Side-chain requirements of a minibinder against a Tubby C 2 family protein

The target is a Tubby C 2 family protein from Enterococcaceae.

Target sequence: MSEFFIQEQQLSNITRTIVKDEDGKSLFLLVGRWGTRGDALTLYAMSGELVASIKQTSFAFGTRFELYKGFEKVGVLRKILHLNSDFYYIQHLHWTVLGDIKNHQYSIYQVNHKVMDMNKATLFSGDYFSLNVSNDEDAPLCICVAAVLDYWLYNKKKNATRKPIIGWGTC

Starting binder sequence: GLEEILEEVAENPDLSKEEILELIEEAIEEAKKEKNKKIYDMLSEFREEIVKSDDFDKQEVRAAAINFFALALKIKKEQRQ

Predicted starting complex, target first:
């Protein structure tokens, strides 16, 4: 079980976010462009190796995303409830996202086993979001899922603002 | 109630997709009897999504249902406060 930390940032429709461990060491770089079908967020190790990505594949934003580990498709993120509550499911991995996504207090479960917890944290010289991941090999996909959920919140609010939410902005 | 239905799904890993849909229908009827519109609407929407998603196998339906019922229970408890 390990914790991963992502600093709150604001950028335009281009995402660039560093993922750190509890000691402040940079582990991953999350980059990408949002706005159209086919856009993706890609997670790189600090070595430059592509580790994971998440790609929008639906015409309607926020309805279907493909998850990749390296270049291998490993899951499909679907929004299941559209009108009455937030409920997301990841096919093939059997992951479900539960909680208060709007306030960045949620978890991912594989059936009834916890994969990840998301919470706010104050660390080093700033505010961060903490991802507590049960198995380290799941961290790249958890980071990609969390990034898309934050981007979905941005598009849900785009009538109120024209700026994209980058990473995990709450400030 | 929702607690017993959640336990049934969680304790029986061999339930078919159709059996899980039947349990969802039981929950819908209970929400209707209780006149709980929010829970009724959530359950109905969830059922419709499972039915129209022909690429969900029984393991995916079970995983989604366990977590969906947990969410519904939490919302129902919050309504009592």

All structures and outcomes described here are computed predictions, and none has been measured at the bench.

Trial 1. The starting design serves as the reference, and the edit E60->D shortens an acidic side chain in its helix 4. The glutamate lies against target Y89, Q91 and H94, with hydrogen bonds from its own backbone to Y89 and to the backbone of target H92. The modelled interface improves, and this variant becomes the reference. D60 stays against Y89 and hydrogen-bonds to both Y89 and H94, while binder D55 gains a backbone hydrogen bond to target Q91. The shorter side chain probably places its carboxylate better between the two polar rings.

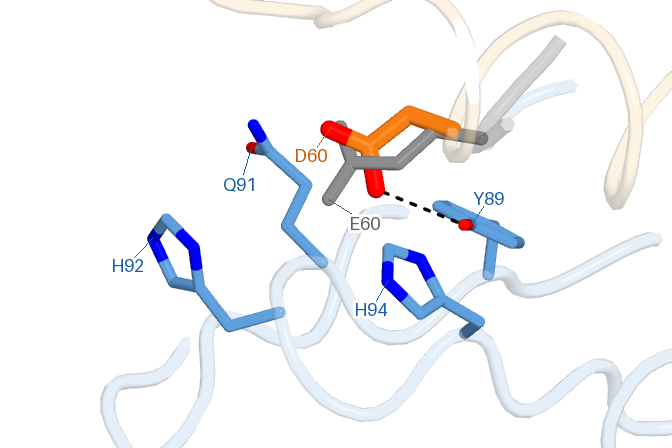
E60->D beside target Y89, Q91, H92 and H94, with the old side chain in gray, the new one in orange and target residues in blue. Each close-up shows one of several predicted models, with close polar atoms joined by dashes; the text goes by what most predictions agree on, which may be fewer bonds.

Trial 2. N67->F replaces a helix 4 amide with an aromatic ring. The asparagine contacts target F87, T96 and L98, and hydrogen-bonds to T96 and the backbone of V111. The edit is predicted to impair binding severely, and the reference stands. The binder can no longer be placed reliably, so no new contacts can be assigned. Phenylalanine cannot make the amide's hydrogen bonds and may be too large for the site.

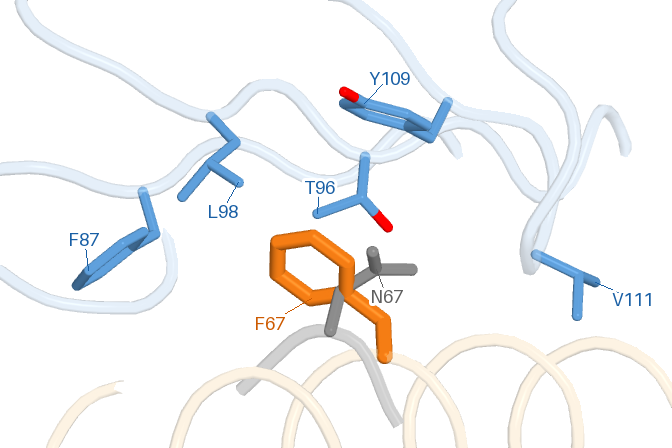
N67->F with target F87, T96, L98, Y109 and V111.

Trial 3. A64->K puts a long, positively charged side chain in helix 4, where alanine rests against target Y89. The modelled interface deteriorates sharply, and the edit is dropped. No dependable arrangement of the complex emerges. A plausible cause is the cost of burying a charge against a largely nonpolar surface.

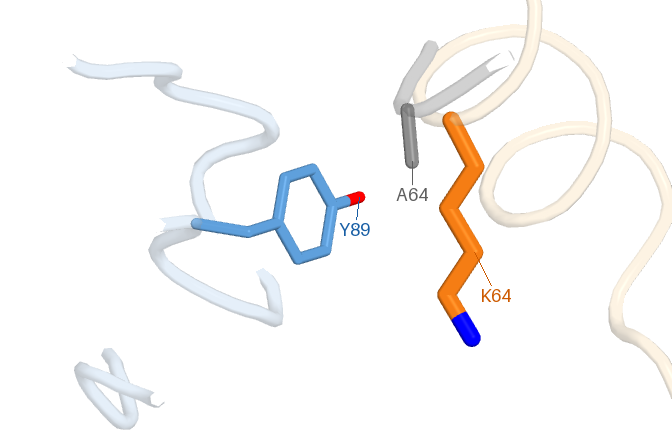
A64->K beside target Y89.

Trial 4. E45->R reverses a charge in helix 3, where the glutamate touches target L81 and L83 and hydrogen-bonds to the backbone of H82. Predicted binding is greatly impaired, so E45 stays. Arginine retains only the L81 contact. Elsewhere, binder M42 and A63 gain contacts with target L81 and V111 respectively, and the backbone of binder D60 bonds to target Y89, but these do not compensate. This target loop probably offers backbone amides to a hydrogen-bond acceptor, a role the arginine side chain cannot fill.

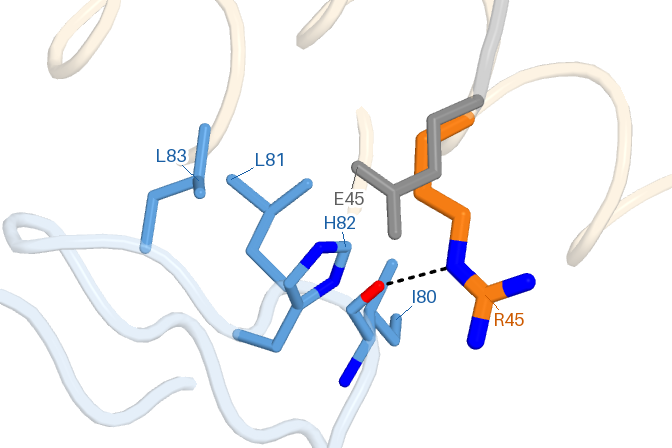
E45->R with target I80, L81, H82 and L83.

Trial 5. I66->M alters a helix 4 residue that only grazes target V111. The modelled interface deteriorates, leaving the reference unchanged. Methionine makes fuller contact with V111, binder E45 gains hydrogen bonds to target N84 and the L83 backbone, and binder D60 meets target Q91. These added contacts do not explain the result.

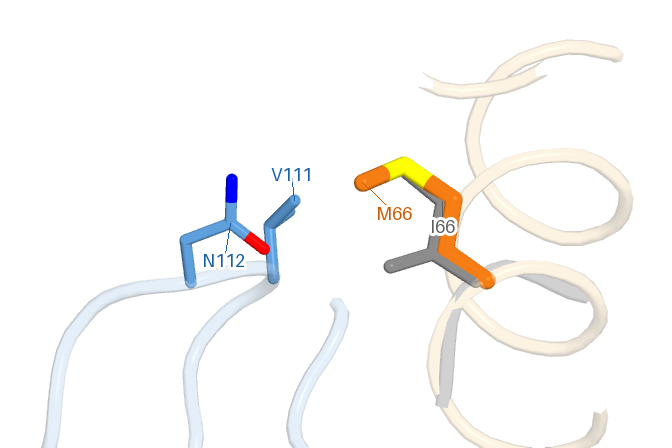
I66->M near target V111 and N112.

Trial 6. N67->W introduces an indole where the asparagine sits among target F87, T96 and L98, bonded to T96 and the V111 backbone. A large deterioration of the modelled interface follows, and N67 is retained. As with phenylalanine, the binder's placement is too uncertain to describe. Both results suggest that this site suits a compact polar group and has little room for a ring.

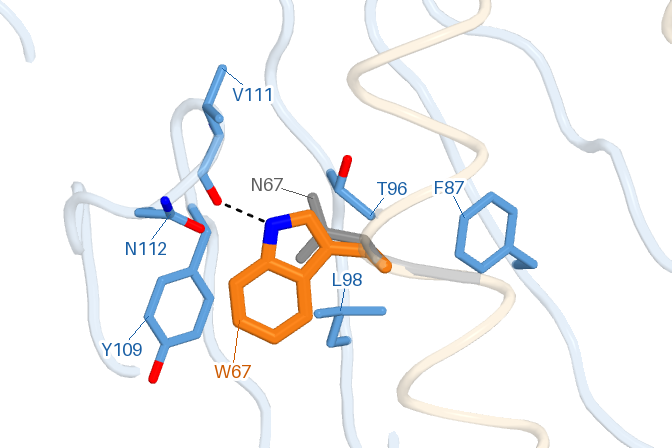
N67->W with target F87, T96, L98, Y109, V111 and N112.

Trial 7. D60->F substitutes a nonpolar ring for the aspartate that hydrogen-bonds to target Y89 and H94. This is predicted to impair binding heavily and is not carried forward. The prediction settles on no trustworthy complex. Loss of the carboxylate's hydrogen bonds, added bulk, or both could be responsible.

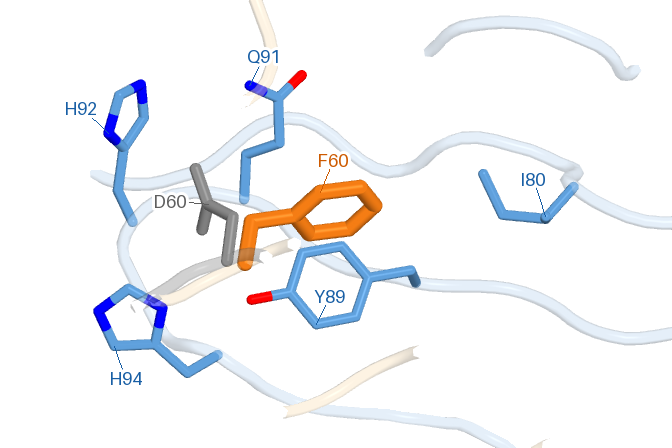
D60->F, superposed on the reference's pose, with target I80, Y89, Q91, H92 and H94.

Trial 8. D60->W exchanges the same aspartate, the partner of target Y89 and H94, for tryptophan. Here too the modelled interface deteriorates greatly, and the reference holds. No reliable contacts can be read. Although an indole can donate a hydrogen bond, it is probably a poor substitute for a small acceptor.

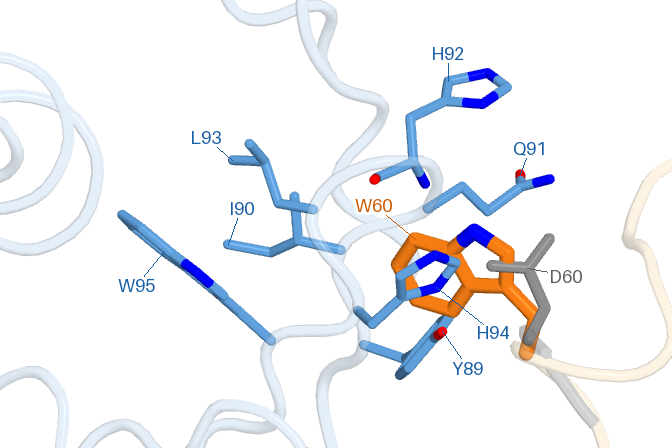
D60->W, superposed on the reference's pose, with target Y89, I90, Q91, H92, L93, H94 and W95.

Trial 9. A64->M places a long, uncharged side chain where alanine touches only target Y89. The edit is predicted to improve binding and joins D60 in the reference. Methionine reaches target I80 and F87 as well as Y89. Binder E45 gains a hydrogen bond to target N84, and binder F56 and A63 meet target R78 and V111 respectively, although binder N67 loses its bond to target T96. Methionine appears to fill a hydrophobic space, which suggests that lysine's difficulty lies in its charge more than its length.

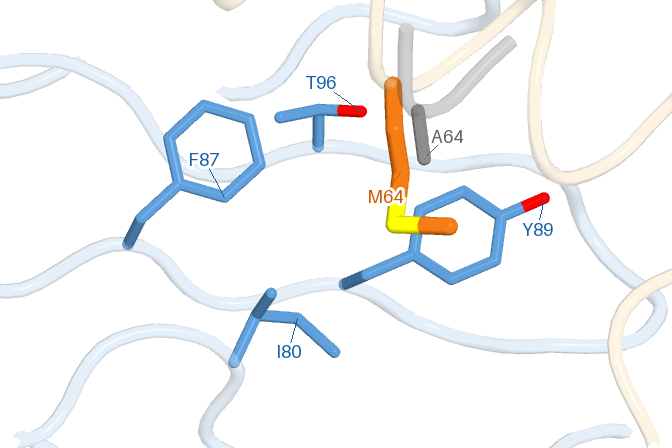
A64->M with target I80, F87, Y89 and T96.

Trial 10. Q59->Y changes a helix 4 glutamine that only brushes target Y89 and H94. Predicted binding is essentially unchanged, and the reference keeps Q59. Tyrosine makes the same marginal contacts, so the position probably lies too near the rim for a ring to help.

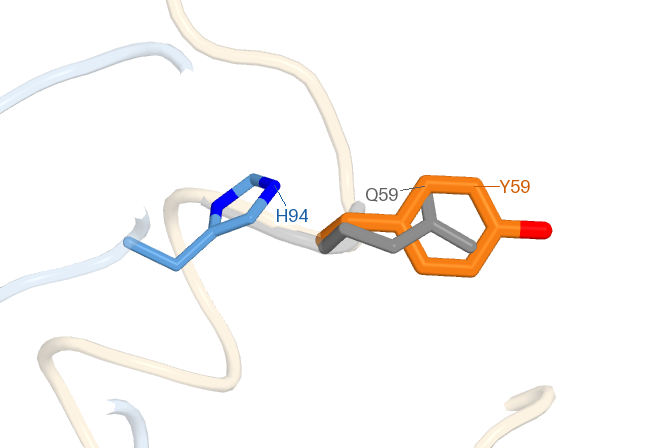
Q59->Y near target H94.

Trial 11. F68->N puts a small amide in place of the helix 4 ring that lies against target L81 and F87. The modelled interface deteriorates, and the edit is set aside. Asparagine still touches F87 but loses L81. It is likely too short and too polar to cover this hydrophobic pair.

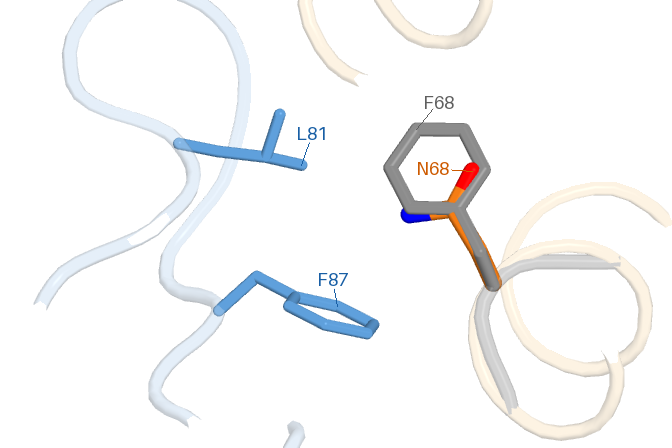
F68->N beside target L81 and F87.

Trial 12. F68->M replaces the same ring, in contact with target L81 and F87, with a flexible thioether side chain. Predicted binding improves, and the reference now carries M68 alongside D60 and M64. Methionine keeps both contacts, binder M42 comes against target L81, and binder N67 recovers its hydrogen bond to target T96. Since the direct partners are unchanged, the gain may come from a pliable nonpolar group letting its neighbours settle.

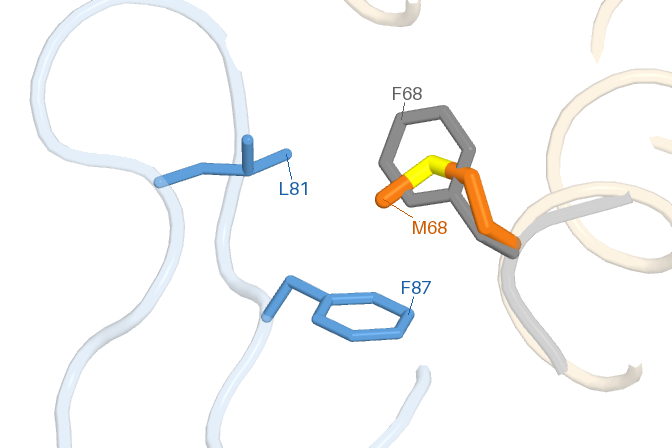
F68->M beside target L81 and F87.

Trial 13. Q59->T introduces a short, branched residue where glutamine skims target Y89 and H94. The modelled interface holds about level, and the edit is not adopted. Threonine sits more closely against H94, while binder M42 loses its contact with target L81. The two changes may offset each other, or both may matter little.

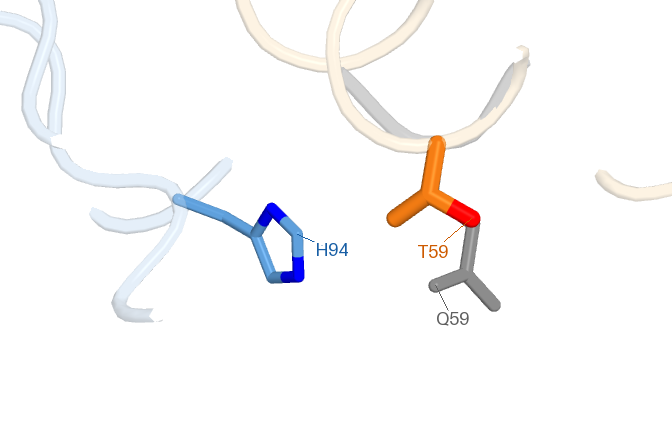
Q59->T near target H94.

Trial 14. D60->F is applied to the reference containing M64 and M68, in which the aspartate still bonds to target Y89 and H94. Once more the edit is predicted to impair binding severely, and D60 remains. The binder has no well-defined position on the target. Evidently the two methionines cannot make up for an aromatic residue at this polar site.

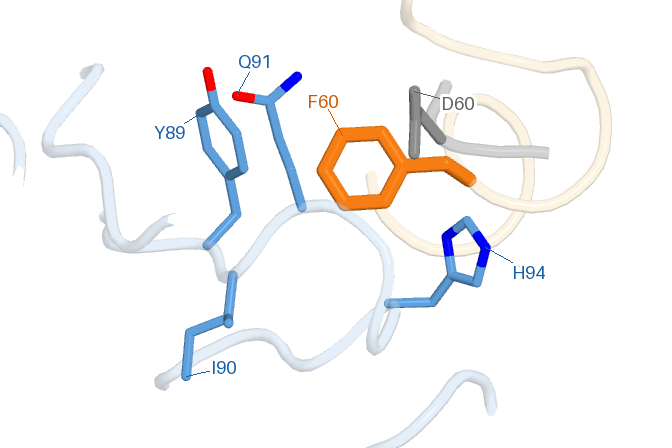
D60->F with target Y89, I90, Q91 and H94.

Trial 15. D55->Y alters a binder loop residue that forms a salt bridge with target R78 and, through its backbone, a hydrogen bond to target Q91. There is little change in predicted binding, and the reference is retained. Tyrosine lies against R78 and preserves the backbone bond. Binder S53 loses its hydrogen bond to R78, while binder D60 gains contact with Q91. Contact between the ring and the arginine may roughly repay the lost polar interactions.

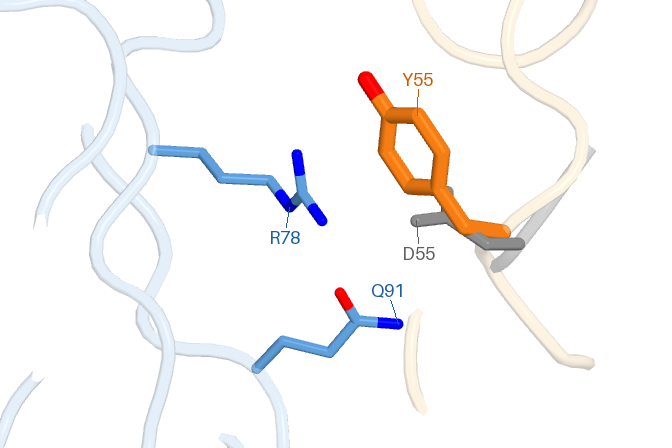
D55->Y with target R78 and Q91.

The best design of the series is the variant from trial 12, which combines E60->D, A64->M and F68->M. Its modelled interface is greatly improved over that of the starting design and is predicted with confidence.

Final binder sequence: GLEEILEEVAENPDLSKEEILELIEEAIEEAKKEKNKKIYDMLSEFREEIVKSDDFDKQDVRAMAINMFALALKIKKEQRQ

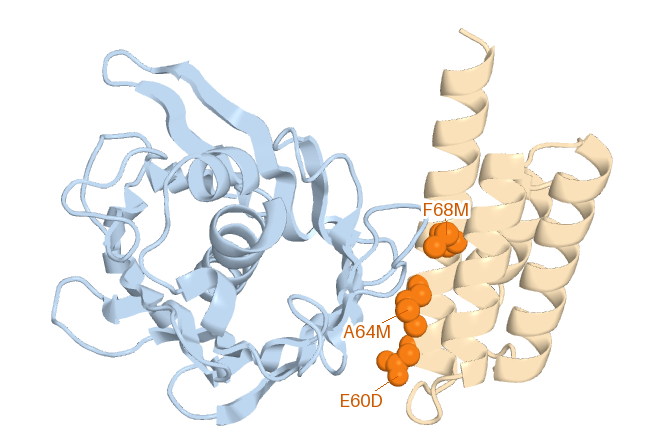
The final complex, with the target in pale blue, the binder in pale orange and the side chains changed by E60->D, A64->M and F68->M as orange spheres.

The predictions favor a binder that covers the target's hydrophobic patch of I80, L81, F87 and Y89 with flexible nonpolar side chains. Methionine is the best residue tried at both binder positions 64 and 68, whereas lysine at 64 and asparagine at 68 are disfavored. Binder M42, F46, E49 and F56 also cover this patch, although no trial tests them.

Around the patch, the predictions favor specific polar groups on the binder: aspartate at 60 for target Y89 and H94, asparagine at 67 for target T96 and the V111 backbone, and glutamate at 45 for the target backbone from H82 to N84. Large aromatic residues at 60 or 67 and arginine at 45 carry heavy predicted penalties and are best avoided. Binder positions 55 and 59 tolerate the replacements tried without benefiting from them. At 66, isoleucine is favored over methionine despite touching the target less, so added contact alone is an unreliable guide to predicted binding.